Antibody Fv design against a Bacillales HIRAN domain-containing protein

The starting design is an antibody Fv that sits against a HIRAN domain-containing protein from Bacillales, using loops from both its heavy chain (HC) and light chain (LC). All structures and binding outcomes here are computed predictions, and none comes from an experiment.

Target sequence: MYSNGDRISEDNHFNDHIQHQVPVRIYLEKNHRDIGYVERVTHSFIKVNSTYYNRGLYTFVSRPGY

Starting design: VH: EVQLLESGGGLVQPGGSLRLSCAASGFTANSPESSWVRQAPGKGLEWVSAIHINTNNTYYADSVKGRFTISRDNSKNTLYLQMNSLRAEDTAVYYCAKESISTGSFSFWGQGTLVTVSS VL: DIVMTQSPDSLAVSLGERATINCKSSQSLPMSSNNLYFVAWYQQKPGQPPKLLIYWSSKRQSGVPDRFSGSGSGTDFTLTISSLQAEDVAVYYCQQTLDIPLTFGQGTKVEIK

Co-folded model of the target and the binder:
């Protein structure tokens, strides 16, 4: 279970978000860039809204109840 | 300038172990991925393992899973590959490779270290 | 696993002529709608590590001569050497950069005819 604002960085956590249809907010540093459902997890990227975000550059924050 | 230097290769019998090292210098922080890539004599390139600096996630090719362990020591800026239960098919030149953010590709390669697994 | 299949396995090209190397992926590799793909090309000369030539299917790495270009879309990608030079004799590899295992093509050996 994830709370609003939880930072997500591990593969199993991203896969949980896919499985449970919980969206994420995406930030570059402190600037909000996107919000949506996780579509794919690779070793380097998280796909959200048809866009691959480099998981080493972007921060992903759980947004349950969105 | 980024430089990568592998060490630790050598001749080992099947079932043996070796630990490879890759020392990095001149590298700016925030390279998100470091990998080992190997090349058997006269053959093509095969990705072996990767580690992400920010997540501590590790990844392995199926051919080495359970036998090889990738790790790093941030204080020494050094990448390691512990190779156990070595087989003849592990014989290869092992390269340390690092992606750059600007290319998303292996922009940096070491010169390689030879591992020979033979009776 | 994403399979990368190169063709031909080898080719011989006269100096100054065009060399064309093809690479096919088992699945589409688009980065976004910008016609860039998760594909890299490497050059490897004997006794040396690979050298990055092309990233994102069509972007030339710094220091790589203009005669090297990458193109393609969907699952079909091409490395072109517009005017082959003697120093271009090497093995060339394509690679997908999207997901592990980070698979390479089997390589294409380019020789002077």
């Amino acid at each position: 279970m994830y709370s609003n604002g939880d930072r997500i960085s591990e593969d199993n956590h991203f896969n949980d978000h896919i499985q449970h249809q919980v969206p994420v907010r995406i930030y570059l540093e402190k600037n909000h860039r996107d919000i949506g459902y996780v579509e794919r997890v690779t070793h380097s990227f998280i796909k959200v809204n048809s866009t691959y975000y480099n998981r080493g550059l972007y921060t992903f924050v759980s947004r349950p109840g969105y | 300038e980024v430089q990568l230097l592998e060490s630790g290769g050598g001749l080992v019998q099947p079932g043996g172990s070796l630990r490879l090292s890759c020392a990095a210098s001149g590298f700016t922080a925030n390279s998100p991925e470091s990998s080992w890539v190997r090349q058997a004599p006269g053959k093509g390139l095969e990705w072996v393992s990767a580690i992400h600096i920010n997540t501590n996630n590790t990844y392995y090719a199926d051919s080495v899973k359970g036998r090889f362990t990738i790790s790093r020591d941030n204080s020494k800026n050094t990448l390691y590959l512990q190779m156990n239960s070595l087989r003849a098919e592990d014989t290869a030149v092992y390269y340390c490779a690092k992606e750059s953010i600007s290319t998303g590709s292996f922009s940096f390669w070491g010169q390689g270290t030879l591992v020979t697994v033979s009776s | 696993d994403i399979v990368m299949t190169q063709s031909p396995d080898s080719l011989a090209v006269s100096l100054g002529e065009r060399a064309t190397i093809n690479c096919k992926s088992s699945q589409s590799l688009p980065m976004s709608s910008n016609n860039l793909y998760f594909v890299a090309w490497y050059q490897q000369k004997p006794g040396q590590p690979p050298k990055l030539l092309i990233y994102w299917s069509s972007k030339r790495q710094s220091g790589v001569p203009d005669r090297f270009s990458g193109s393609g879309s969907g699952t079909d990608f091409t490395l072109t050497i517009s005017s082959l030079q003697a120093e271009d004799v090497a093995v060339y590899y394509c690679q997908q950069t999207l997901d592990i295992p980070l698979t390479f093509g089997q390589g294409t050996k380019v020789e002077i005819k």

Numbering runs sequentially along each chain rather than by an antibody scheme. Binder residues carry HC or LC, and unprefixed residues are the target's.

At the start, HC Y59, LC I100 and LC L102 surround H43, while HC E33 and HC H52 hydrogen-bond to it. HC N57 and HC Y59 hydrogen-bond to D11, and HC I101 meets L57. LC F38 and LC L98 cover F45, Y52 and T42 between them. R40 makes a salt bridge with LC D99 and a hydrogen bond with LC Q27. Each mutant is compared with the baseline, the best design so far.

Mutant 1. LC M31N replaces a CDR-L1 methionine that only grazes Y52. The edit is expected to hurt. No reliable pose emerges, and so faint an original contact does little to explain why.

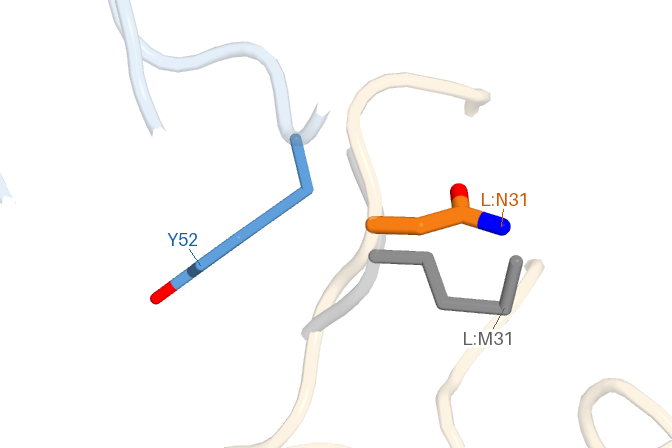
LC M31N near Y52, with the old side chain gray, the new one orange and target residues blue. Only one of the repeated predictions is pictured each time, with dashes for its possible hydrogen bonds; the description keeps to bonds found in a majority of the models.

Mutant 2. LC L98V shortens a CDR-L3 leucine that lies against T42 and Y52 and hydrogen-bonds to T42 through its backbone. This is expected to hurt binding. The placement becomes uncertain, perhaps because valine cannot reach across both residues.

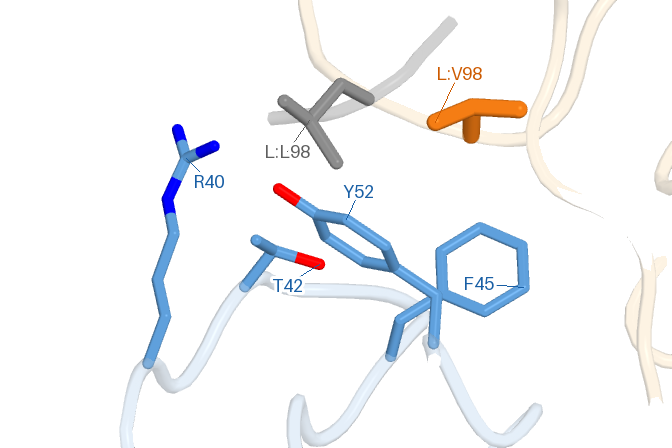
LC L98V with R40, T42, F45 and Y52.

Mutant 3. LC S33D puts a charge on a CDR-L1 position with no lasting target contact. It is expected to help, and becomes the baseline. The aspartate makes no lasting contact either, but the pose shifts. HC P32 now meets N54 and G56, and HC H52 meets R55. The hydrogen bonds from HC Y59 to D11 and LC L98 to T42 disappear, as does LC F38's contact with F45. The benefit appears indirect.

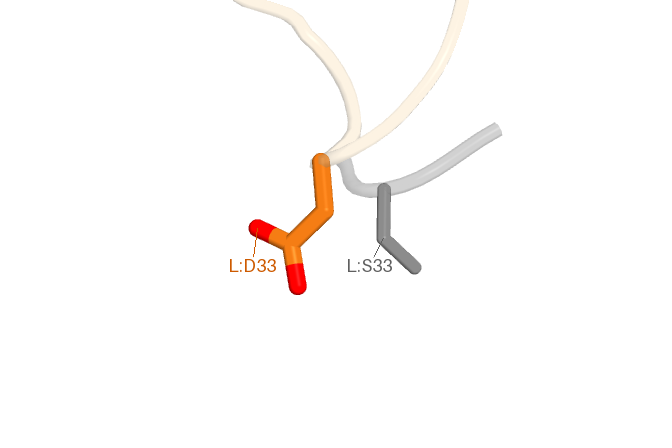
LC S33D, with the old binder overlaid on the new pose and no target residue close enough to draw.

Mutant 4. LC F38Q exchanges a CDR-L1 ring, now resting against T42 and Y52, for an amide. The edit is expected to hurt badly. The Fv has no dependable pose, and glutamine probably cannot supply the broad nonpolar face that suits Y52.

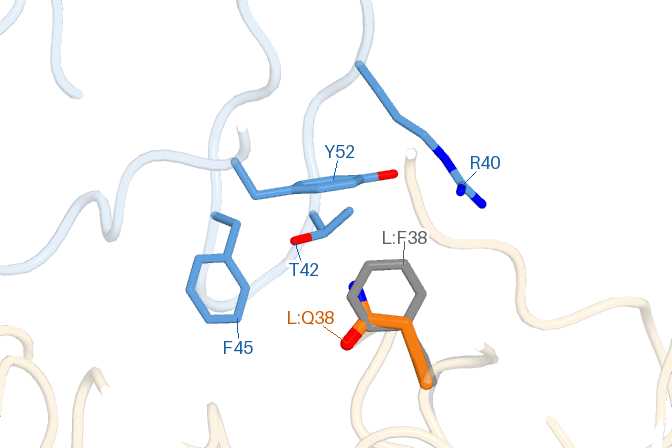
LC F38Q on the baseline pose, with R40, T42, F45 and Y52.

Mutant 5. LC I100D turns a CDR-L3 isoleucine lying against H43 into an acid. It is expected to hurt, and the binder cannot be placed with confidence. Aspartate can pair with histidine, but nonpolar cover may be worth more here.

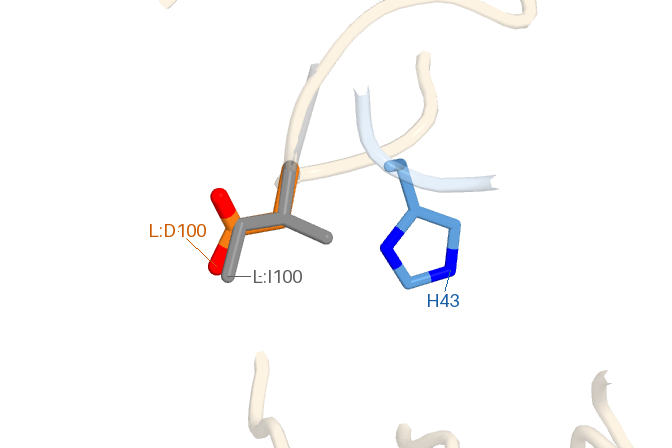
LC I100D on the baseline pose, beside H43.

Mutant 6. HC G104T, LC M31N and LC I100D come together. The CDR-H3 glycine brushes S44 and F45, the methionine now touches Y52 and bonds to it through its backbone, and the isoleucine covers H43. The set is expected to hurt and gives no trustworthy pose. Both LC edits are unfavorable as single mutants, so this says little about the threonine.

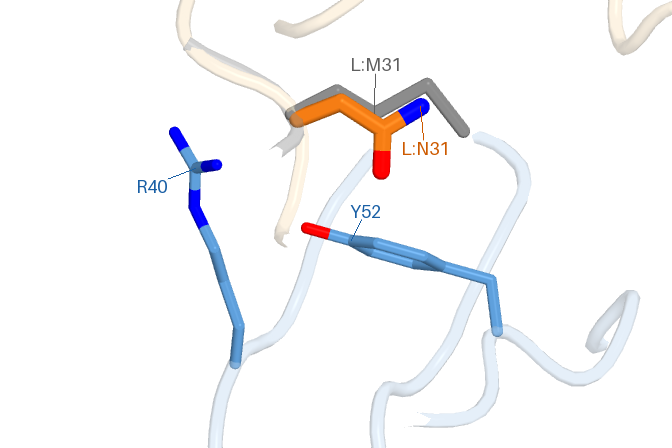
LC M31N on the baseline pose, with R40 and Y52.

Mutant 7. HC P32L, at a CDR-H1 proline touching N54 and G56, joins HC G104T near S44 and F45 and LC M31N at Y52. Together they are expected to help, and all three enter the baseline. In a shifted pose, HC L32 meets S44, HC T104 meets F45, and LC N31 has no stable contact. HC N56 gains a backbone hydrogen bond to E10, and HC N57 bonds to the backbone of D11. HC E33 loses its bond to H43, and HC H52 loses packing with H43 and R55. The added nonpolar bulk may settle the heavy chain, but no single edit can take the credit.

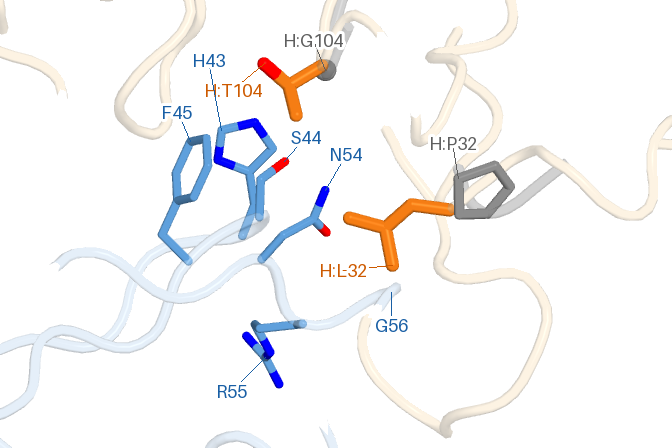
HC P32L and HC G104T, with the old binder overlaid on the new pose, among H43, S44, F45, N54, R55 and G56.

Mutant 8. HC N57D, LC F38M and LC I100D alter, respectively, the contact and backbone bond with D11, the ring against F45 and Y52, and the cover on H43. The combination is expected to hurt severely, with no convincing pose. An acid beside D11 may be repelled, though the three effects cannot be separated.

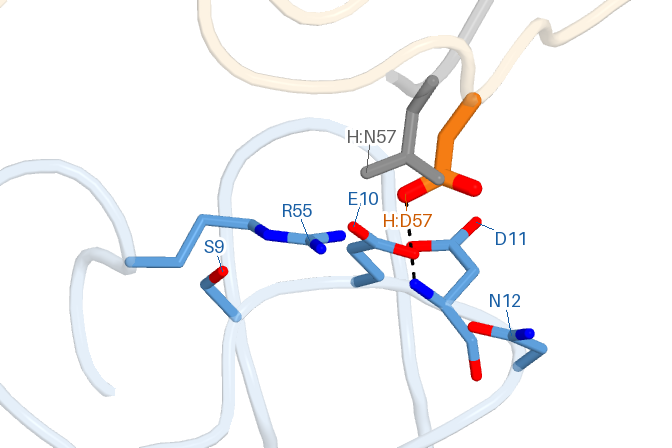
HC N57D with S9, E10, D11, N12 and R55.

Mutant 9. HC H52L replaces the CDR-H2 histidine that hydrogen-bonds to the H43 backbone. This is expected to hurt considerably. Leucine, which has no polar side-chain group, only skims H43. HC T55 loses S9 and HC N56 loses E10, despite gains elsewhere at H43, L57 and T42. The histidine's bond probably helps position the loop.

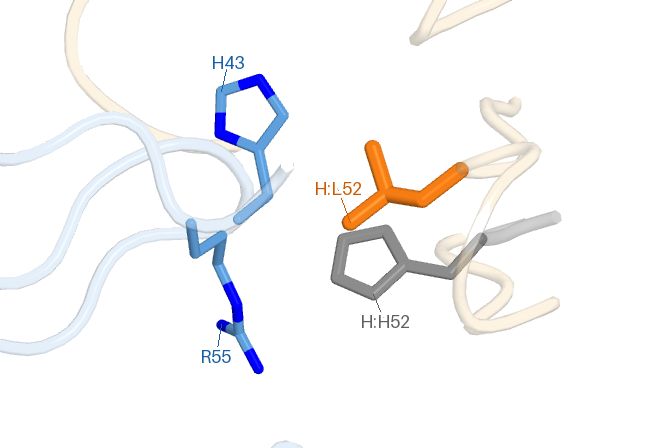
HC H52L with H43 and R55.

Mutant 10. HC N56G strips the side chain from a CDR-H2 residue that touches E10 and bonds to it through its backbone. It is expected to hurt a great deal. Glycine keeps no firm contact, HC N57 releases D11, and HC H52 loses its bond to H43, although HC E33 regains one. Added flexibility may loosen the whole loop.

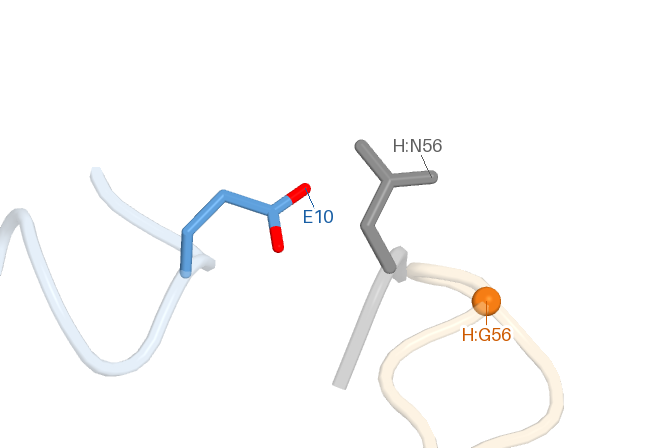
HC N56G beside E10.

Mutant 11. HC N57S shortens the asparagine that contacts D11 and bonds to its backbone. Here the edit is expected to hurt sharply. Serine holds no contact, HC N56 loses E10, and HC I101 trades G56 for L57. Serine is probably too short, and the two asparagines seem to support each other.

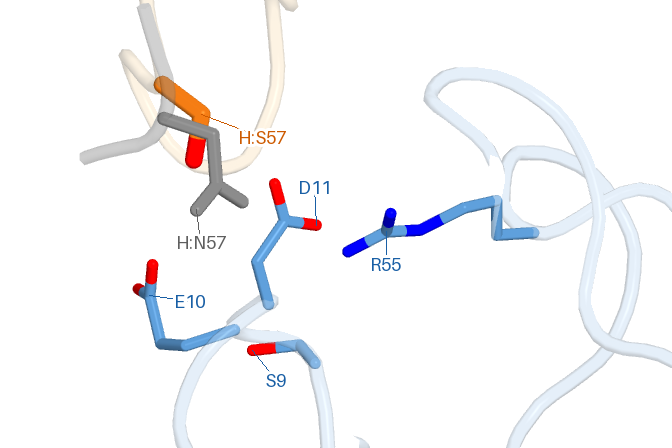
HC N57S with S9, E10, D11 and R55.

Mutant 12. LC L102I moves the branch point of a CDR-L3 side chain lying against H43. Though conservative, it is expected to hurt greatly. No clear pose is found, suggesting that shape matters here as well as hydrophobicity.

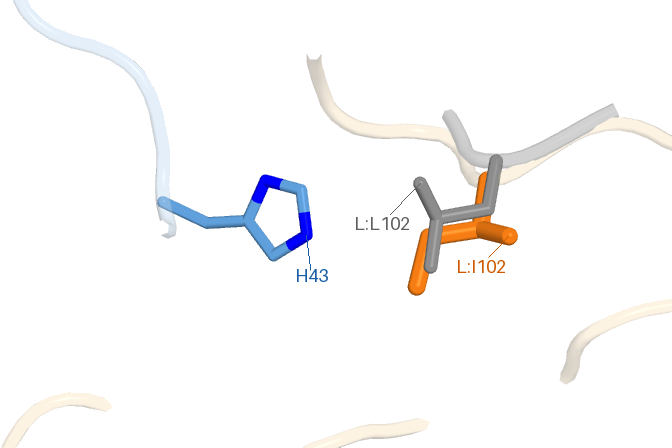
LC L102I beside H43.

Mutant 13. HC N57D at D11 and LC I100D at H43 are combined with LC T97Y, at a threonine just within reach of H43 and F45. The trio is expected to hurt heavily and leaves the pose unresolved. Charge repulsion, lost nonpolar cover and crowding by tyrosine could each contribute.

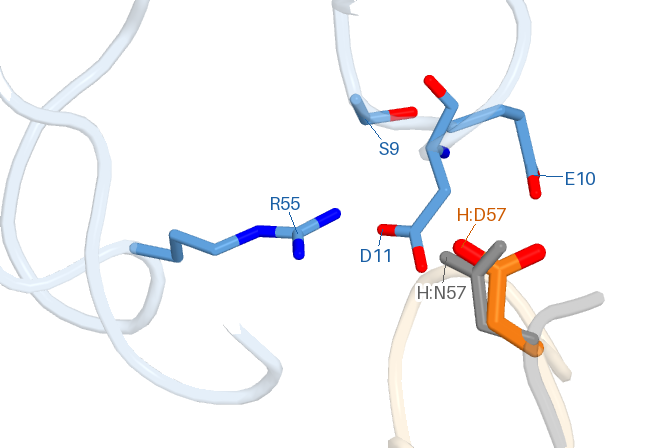
HC N57D on the baseline pose, with S9, E10, D11 and R55.

Mutant 14. LC Y37N removes a CDR-L1 ring that has no persistent target contact. The edit is expected to help and joins the baseline. Asparagine also stays off the target, but LC P30 now meets Y52, LC N34 bonds to the Y52 backbone, and HC I101 reaches L57. The smaller residue may let CDR-L1 settle closer.

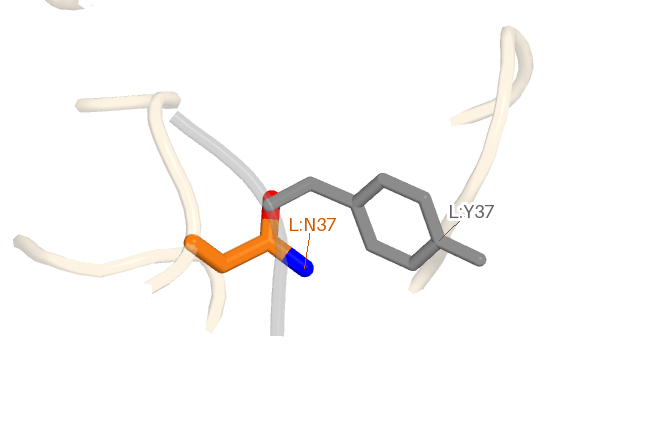
LC Y37N, with no target residue close enough to draw.

Mutant 15. HC S102E adds an acid at a CDR-H3 position with no regular target contact. It is expected to make little difference, and the baseline stays. Glutamate finds no partner, and the bond from LC N34 to Y52 is lost without an evident cost.

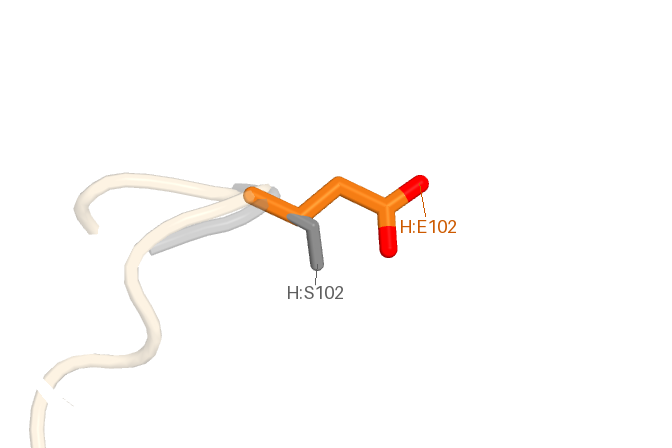
HC S102E, with no target residue close enough to draw.

Mutant 16. LC I100D again replaces the isoleucine against H43, now in the updated baseline. It is expected to hurt. Aspartate touches T42 and H43 and hydrogen-bonds to both the backbone and side chain of H43, and the heavy chain makes new contacts with H43, E10 and D11. However, HC L32 loses S44 and HC N56 loses E10. The new bonds may not repay the cost of partly burying a charge.

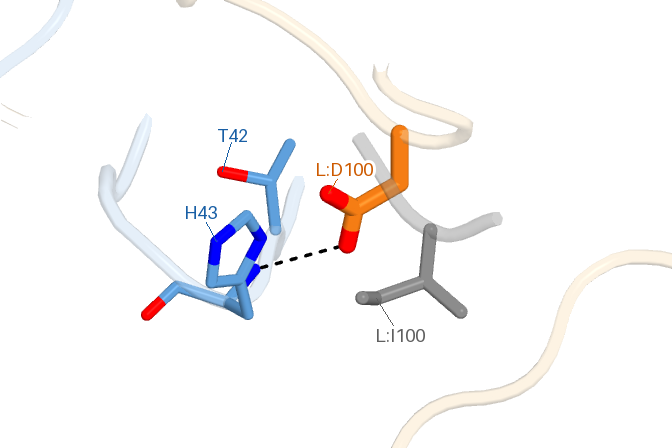
LC I100D with T42 and H43.

The best design is mutant 14, carrying HC P32L, HC G104T, LC M31N, LC S33D and LC Y37N. It is predicted to bind far better than the start, with moderate confidence in the modelled interface.

Final design: VH: EVQLLESGGGLVQPGGSLRLSCAASGFTANSLESSWVRQAPGKGLEWVSAIHINTNNTYYADSVKGRFTISRDNSKNTLYLQMNSLRAEDTAVYYCAKESISTTSFSFWGQGTLVTVSS VL: DIVMTQSPDSLAVSLGERATINCKSSQSLPNSDNNLNFVAWYQQKPGQPPKLLIYWSSKRQSGVPDRFSGSGSGTDFTLTISSLQAEDVAVYYCQQTLDIPLTFGQGTKVEIK

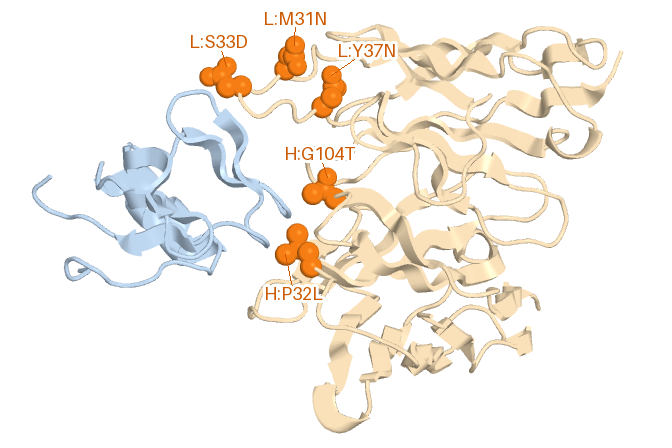
The final complex, with the target pale blue, the binder pale orange and side chains that differ from the start as orange spheres.

The predictions favor nonpolar cover for H43 from isoleucine at LC 100 and leucine at LC 102, with histidine at HC 52 bonding to its backbone. At E10 and D11 they favor neutral asparagines at HC 56 and HC 57. Around T42, F45 and Y52 they favor phenylalanine at LC 38 and leucine at LC 98. HC L32 and HC T104 reach S44 and F45, though their benefit appears only within a combined edit. The R40 salt bridge from LC D99 and the contacts of HC Y59 and HC I101 are present but untested. Away from direct contact, the predictions favor aspartate at LC 33 and asparagine at LC 37. They argue against an acid at LC 100, shorter side chains at HC 56 and HC 57, losing the ring at HC 52 or LC 38, and beta-branched replacements for either CDR-L3 leucine.